Side-chain changes in an antibody Fv against an Actinomycetes toxin

Our target was the toxin component of a toxin-antitoxin system from Actinomycetes. Its site combined hydrophobic strand residues, a run of three aspartates, a helix and the N-terminus.

Here is the target sequence: MGFLKSAWKHGFTREDIDHALNNPVTVHYFDGYVIVVGPSRSGHLIEVGVNDDDFVFHAMSAREKFLRRN

And here is the starting Fv: VH: EVQLLESGGGLVQPGGSLRLSCAASGFSVEDGSISWVRQAPGKGLEWVSSIDNVIRMTYYADSVKGRFTISRDNSKNTLYLQMNSLRAEDTAVYYCARPYGSISDGGHSRDVWGQGTTVTVSS VL: QAVLTQPASLSASPGASASLTCTLRSGINVGGHRIYWYQQKPGSPPQYLLRYKSDSDKQQGSGVPSRFSGSKDASANAGILLISGLQSEDEADYYCMIRHGGDLVFGGGTKLTVL

Predicted structure:
Amino acid sequence: MGFLKSAWKHGFTREDIDHALNNPVTVHYFDGYVIVVGPSRSGHLIEVGVNDDDFVFHAMSAREKFLRRN
Amino acid sequence: EVQLLESGGGLVQPGGSLRLSCAASGFSVEDGSISWVRQAPGKGLEWVSSIDNVIRMTYYADSVKGRFTISRDNSKNTLYLQMNSLRAEDTAVYYCARPYGSISDGGHSRDVWGQGTTVTVSS
Amino acid sequence: QAVLTQPASLSASPGASASLTCTLRSGINVGGHRIYWYQQKPGSPPQYLLRYKSDSDKQQGSGVPSRFSGSKDASANAGILLISGLQSEDEADYYCMIRHGGDLVFGGGTKLTVL
Repeated sequence: MGFLKSAWKHGFTREDIDHALNNPVTVHYFDGYVIVVGPSRSGHLIEVGVNDDDFVFHAMSAREKFLRRN
Repeated sequence: EVQLLESGGGLVQPGGSLRLSCAASGFSVEDGSISWVRQAPGKGLEWVSSIDNVIRMTYYADSVKGRFTISRDNSKNTLYLQMNSLRAEDTAVYYCARPYGSISDGGHSRDVWGQGTTVTVSS
Repeated sequence: QAVLTQPASLSASPGASASLTCTLRSGINVGGHRIYWYQQKPGSPPQYLLRYKSDSDKQQGSGVPSRFSGSKDASANAGILLISGLQSEDEADYYCMIRHGGDLVFGGGTKLTVL
């Protein structure tokens, strides 16, 4: 699993990102990327962005717009 | 060196079943996403199914949903396509491929295609 | 409706250029997608050529000559594969591909003939 530099901007670890991706709550599809919402290891919801090459480019505390099922 | 090798193709009657295998070498089947892509005789490429190992999702073309199941066996480093309720239109060369994605060694995307395995569905 | 549309055939002379188009269906914006390109010669599996999203987000396949390049025509909602300095070995089928909603989608392919 590859990571772009931007994935680290908000200080989440690889282990927290892996935990969220292994335990998805919602998945949001966009043109050219996907946002996966899932818990960090501490249980806080984070949003993880994955691009069309399956590189993680984004990880931060989940914003309200991604906490809805749709 | 990264390689994919398909096997399990053959002649089968309509309504029958077949299981294709895709043995990976040089990388783990857990690393990145792997797809089945087929090509009917004289036709173009058609995506069949993917296992996305980054977001841990499986995807299927509408034409195979409910009939085909993608899976993996990490201990054998092998991807499978279980094909049930086969139809004449499923006749094709089936490729195992990484048409996009990354390798877990932190490198850039690497594309690899197997040589294909032929499935013929005929009465 | 087909998600990606490619012309079935195209001919060009050795040394000339060929511009292969991959048009996305209305409702899918070419600007948001990486367009992947593959070459296939008879009896062989497809081989990756390149991908293009923008000039700052593109990749040439390993060993693929620089005379192969990608671009987009936003007004036509299309990805473009440009092959300059055509050689006889460039005669092949060419496919575009995108990821859409988790699915992979291939175009129908273009048979390029080098005369």

Numbering runs sequentially along each chain, and binder residues carry a VH or VL label. Every complex was modelled, and every binding outcome was predicted from those models rather than measured.

At the start, VH V54 and VH I55 lay against the hydrophobic surface around target V50, while VH R56 reached the helix. VL R34, VL R51 and VL R99 faced the acidic run, target D52, D53 and D54. Each mutant was built on and compared with the current lead, initially this design.

We begin with VH V54Y/S102Y. Basically, the pair pushed predicted binding sharply downward. VH V54 had nestled against target M1, V50 and D54, and VH S102 against target F55, but the mutant could not be placed reliably. Two large rings may have been too much for those spaces, though neither can be blamed alone.

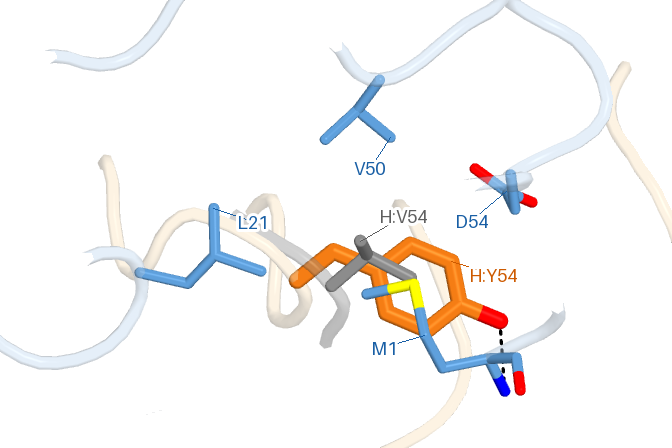
VH V54Y is shown near target M1, L21, V50 and D54, with the old side chain gray, the new one orange and target residues blue. Throughout, dashed lines are the polar contacts of just the one model drawn; the discussion ignores those that don't recur across predictions.

With VL R51M in place, modelled binding was far weaker than for the current lead. This framework arginine had leaned on target D53 and formed a salt bridge with it, and no dependable binding arrangement emerged without it. Methionine is long and flexible but neutral, so the missing charge was the likely problem.

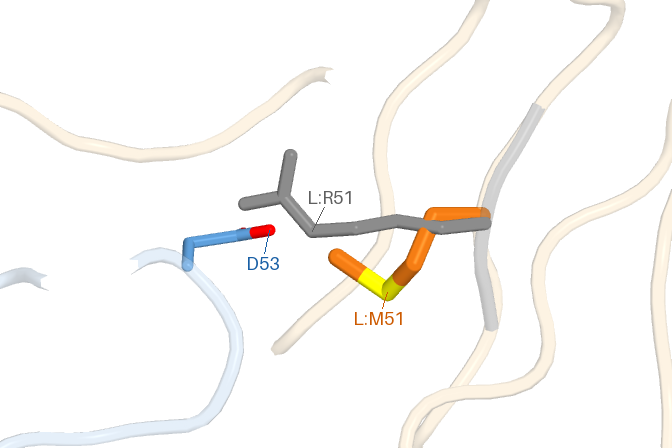
VL R51M is overlaid on the earlier design's pose beside target D53.

VH R56P was expected to weaken binding. In CDR-H2, the arginine had rested on target L21 and hydrogen-bonded to target N22, both in the helix. The mutant's placement was uncertain. Proline lacks that reach and the side-chain donors, and it could also have constrained the loop.

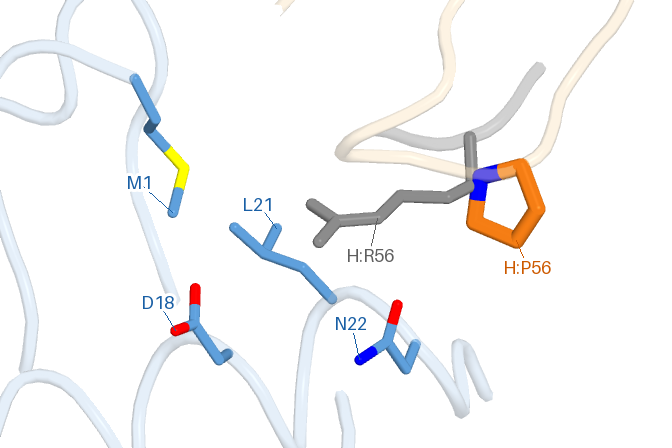
VH R56P is overlaid on the earlier pose near target M1, D18, L21 and N22.

The binder with VH R56A was also a weaker predicted hit than the current lead, again without a trustworthy pose. Alanine removes the reach toward target L21 and N22 without proline's backbone restriction. That suggests losing the arginine side chain was itself costly.

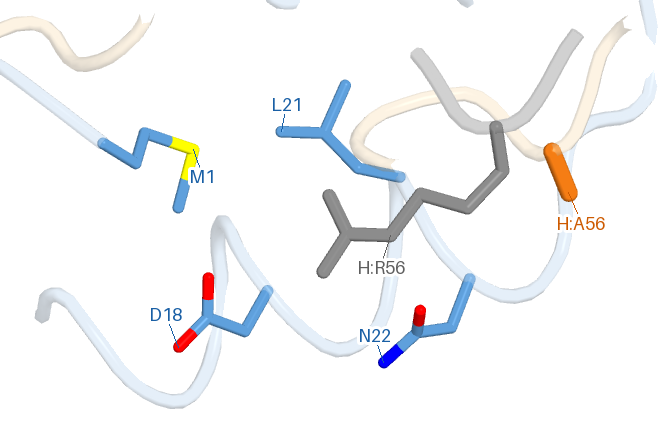
VH R56A is overlaid on the earlier pose near target M1, D18, L21 and N22.

So here was the deal with VH G107R: it was predicted to bind far better, and it became the current lead. The glycine had only grazed target F55, and the arginine held no lasting contact. The gains came elsewhere in CDR-H3, where VH S102 hydrogen-bonded to the backbone of target D54, VH I103 paired backbone to backbone with target M1, and VH H108 hydrogen-bonded to target D53. Replacing a flexible glycine may have settled the loop, and positive charge may have suited the acidic site.

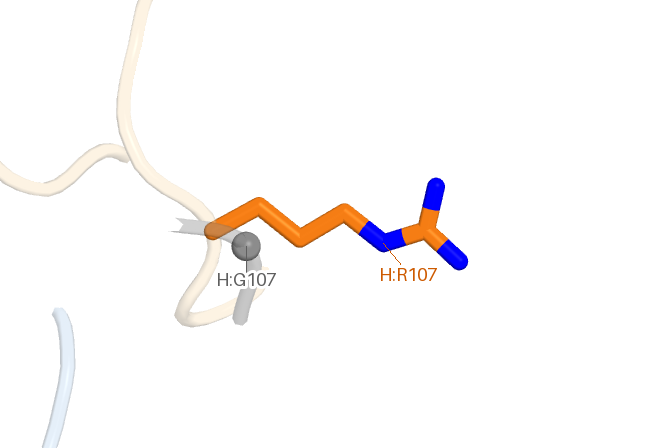
VH G107R is shown with no target residue close enough to draw.

For VL R99K, the model expected binding to rise, and this mutation was carried forward too. Like the arginine, the CDR-L3 lysine lay against target D52 and formed a salt bridge with target D54. Elsewhere, VH Y100 gained packing on target D54 and the VH G101 backbone bonded to target D53, while VH Y59 lost its packing on target Y29. Perhaps the smaller charged group let neighbouring residues fit more closely.

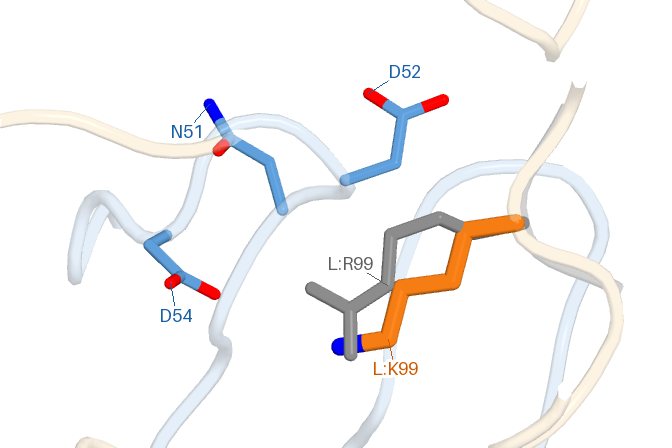
VL R99K is shown with target N51, D52 and D54.

Basically, VH Y100R moved predicted binding nowhere, so the current lead stayed. The tyrosine had pressed against target D54, whereas the arginine merely brushed target D53. VH S102 and VH H108 gained packing on these aspartates, but VH S33 and VH G101 lost hydrogen bonds to them. The changes may simply have cancelled.

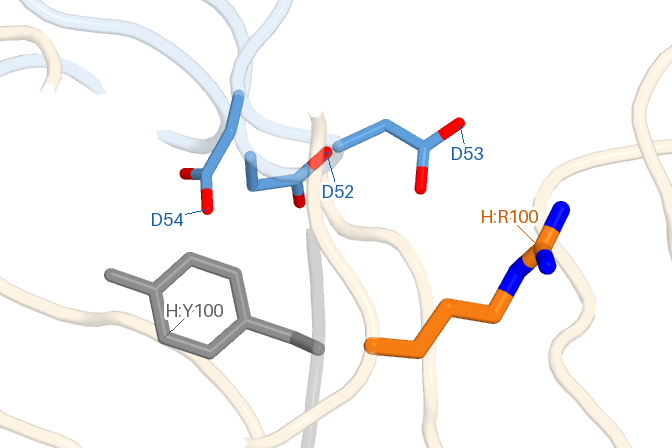
VH Y100R is shown with target D52, D53 and D54.

With VH I103P/VL H33Y in place, computed binding was about the same as for the current lead, and the pair was set aside. Neither isoleucine nor proline at VH 103 kept a steady hold on the target. In CDR-L1, the tyrosine preserved the histidine's hydrogen bond and packing with target D31 and extended onto target G32, with no net benefit for the pair.

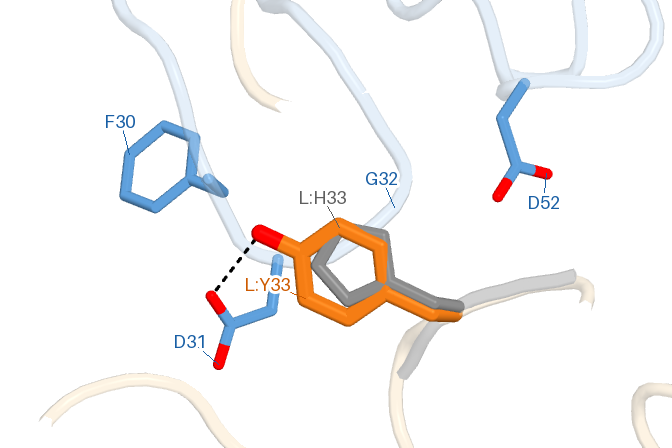
VL H33Y is shown with target F30, D31, G32 and D52.

VH G101R/I103P was expected to leave binding as it was, and was not kept. VH 101 traded a backbone hydrogen bond to target D53 for packing and a salt bridge with target D54, while the proline skimmed target F55. VH S102 gained hydrogen bonding to target D53, and VH Y59 packed on target Y29 again. However, VH S33 and VH Y100 lost contacts with target D54, and VL Y36 lost its bond to the target D52 backbone. The new interactions seem to have only replaced old ones.

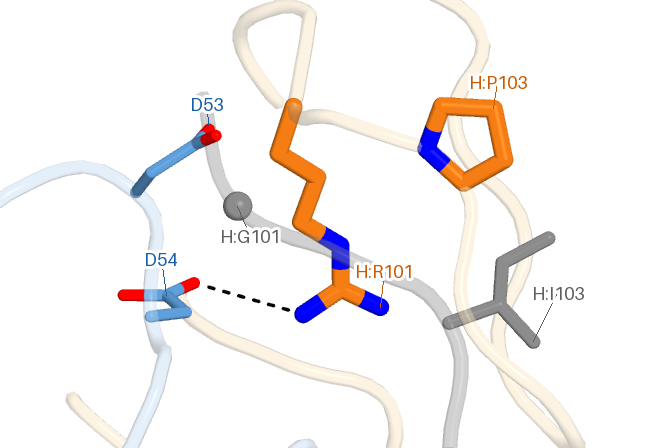
VH G101R/I103P is shown with target D53 and D54.

The binder with VH I55R was a far weaker predicted hit than the current lead. The isoleucine had covered target V36 and V50. The arginine lay on target V34 and V50, bonded to the backbone of target N51 and formed a salt bridge with target D54, while VH G101 lost its bond to target D53. Burying a charge among valines probably cost more than the new polar contacts repaid.

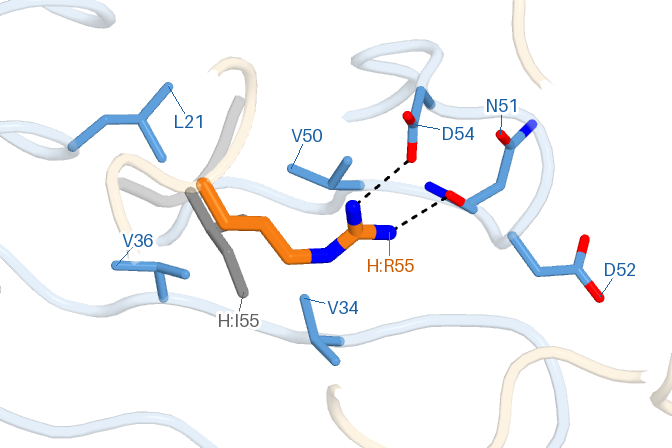
VH I55R is shown with target residues including V34, V36, V50, N51 and D54.

Here was the deal with VH D52Y/VL R51Y: it bound far worse in the model, with no convincing placement. VH D52 had sat close to the like charge of target D54, so removing it might have eased repulsion. But the VL R51 salt bridge to target D53 went too. That loss fits the earlier methionine result, although the VH tyrosine's own effect remained unknown.

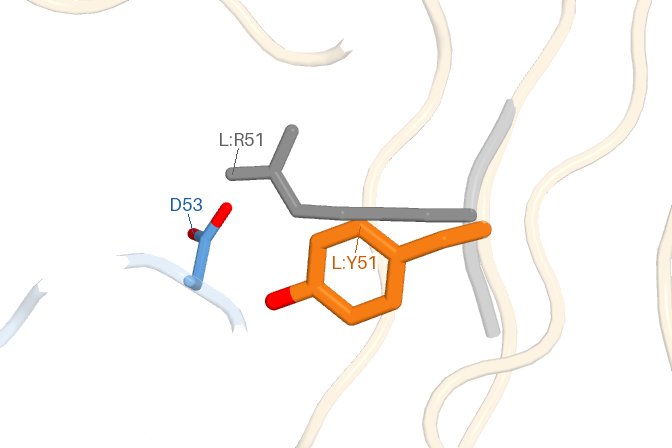
VL R51Y is overlaid on the earlier pose beside target D53.

For VL H33Y/D103G, the model expected binding to rise, and this mutant became the current lead. The tyrosine again held target D31 and added packing on target G32, while VL 103 made no steady contact before or after. VH Y59 regained packing on target Y29, and VH S102 and VH S104 bonded to the backbones of target D53 and M1, respectively. VH S33, VH Y100 and VH G101 lost contacts with the acidic run. Removing a negative charge may have helped against an acidic site, but neither mutation was tried alone, so the credit belongs to the pair.

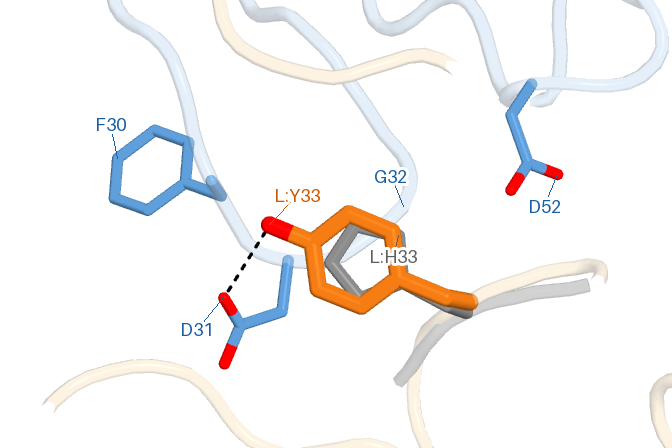
VL H33Y is shown beside target F30, D31, G32 and D52.

Basically, VH R56W drove predicted binding steeply downward. In the current lead, the arginine formed a salt bridge with target D18 besides contacting target L21 and N22. With tryptophan, the complex was poorly defined. A large ring apparently could not replace a flexible chain with a charged tip.

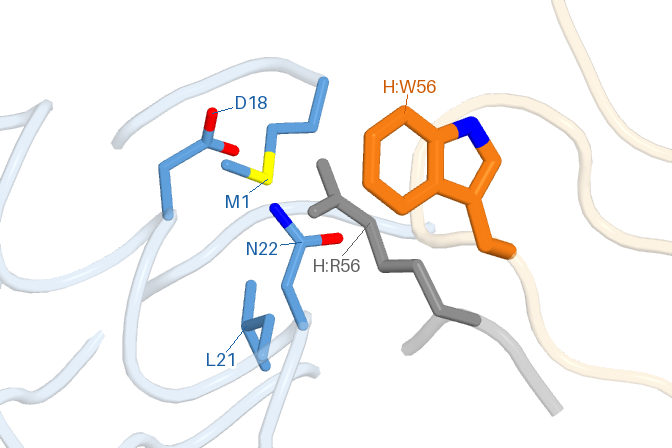
VH R56W is overlaid on the earlier pose near target M1, D18, L21 and N22.

With VL G101E in place, predicted binding was far weaker than for the current lead. The glycine had lightly touched target Y29, and the glutamate found no stable partner. The binder shifted, VH R56 lost its hold on target D18 and L21, and VH S102 lost its bond to the target D53 backbone. Added bulk, negative charge or reduced backbone freedom could each have been responsible.

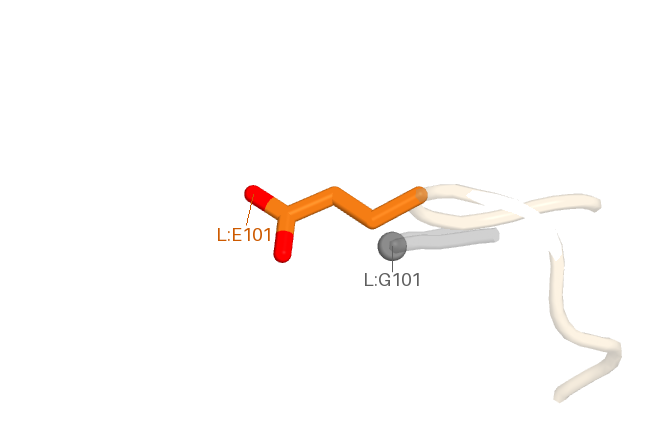
VL G101E is shown with the old binder overlaid on the new pose and no target residue close enough to draw.

VH I55V was expected to leave binding about unchanged, so the isoleucine stayed. The shorter valine kept contact with target V50 but no longer reached target V34. Set beside the arginine result, this suggests that hydrophobic character mattered more here than exact length.

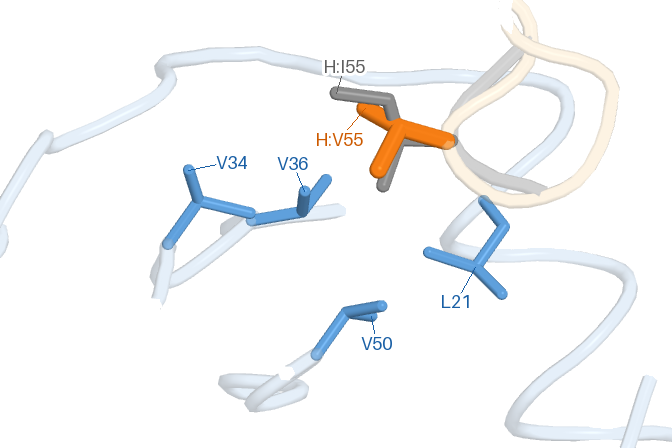
VH I55V is shown with target L21, V34, V36 and V50.

The binder with VH R56F/D105F was a far weaker predicted hit than the current lead, and its position on the target was unresolved. VH D105 had scarcely met target M1, whereas VH R56 had engaged target D18, L21 and N22. The other VH R56 mutants make losing the arginine a plausible cause, though the second phenylalanine may have contributed.

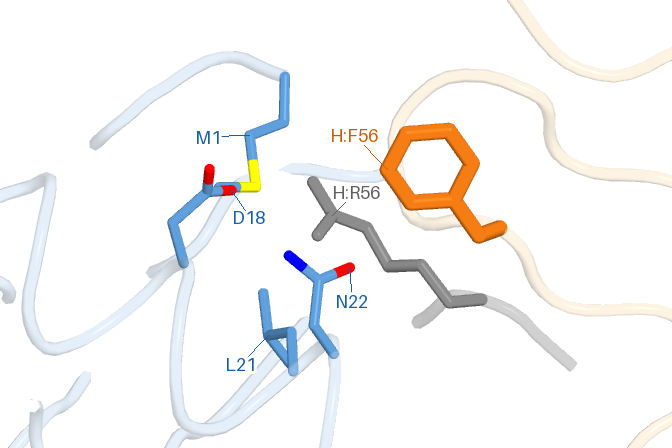
VH R56F is overlaid on the earlier pose near target M1, D18, L21 and N22.

The best design overall therefore carried VH G107R and VL H33Y/R99K/D103G. It was predicted to bind far better than the start, with a confidently modelled interface.

Here is its sequence: VH: EVQLLESGGGLVQPGGSLRLSCAASGFSVEDGSISWVRQAPGKGLEWVSSIDNVIRMTYYADSVKGRFTISRDNSKNTLYLQMNSLRAEDTAVYYCARPYGSISDGRHSRDVWGQGTTVTVSS VL: QAVLTQPASLSASPGASASLTCTLRSGINVGGYRIYWYQQKPGSPPQYLLRYKSDSDKQQGSGVPSRFSGSKDASANAGILLISGLQSEDEADYYCMIKHGGGLVFGGGTKLTVL

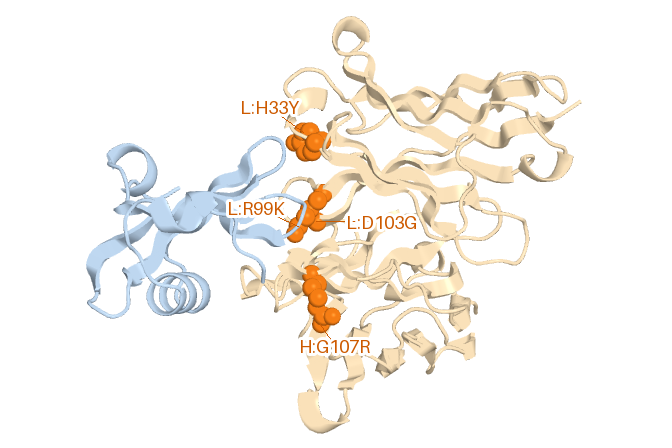
The final complex is shown with the target pale blue, the binder pale orange and side chains that differ from the start as orange spheres.

So what did this target want from a binder? The predictions favored positive side chains placed against its acidic run, with VL R34 at target D52, VL R51 at target D53 and VL K99 at target D54. They favored compact hydrophobic residues at VH 54 and VH 55 over target V50, and arginine at VH 56 along the helix. Around that core, VH Y59 met target Y29, VL Y33 met target D31 and G32, and CDR-H3 engaged target M1, D53 and F55, apparently helped indirectly by VH R107.

The predictions argued against replacing VL R51 or VH R56 with neutral residues, putting arginine at VH 55 or glutamate at VL 101, and placing tyrosines at both VH 54 and VH 102.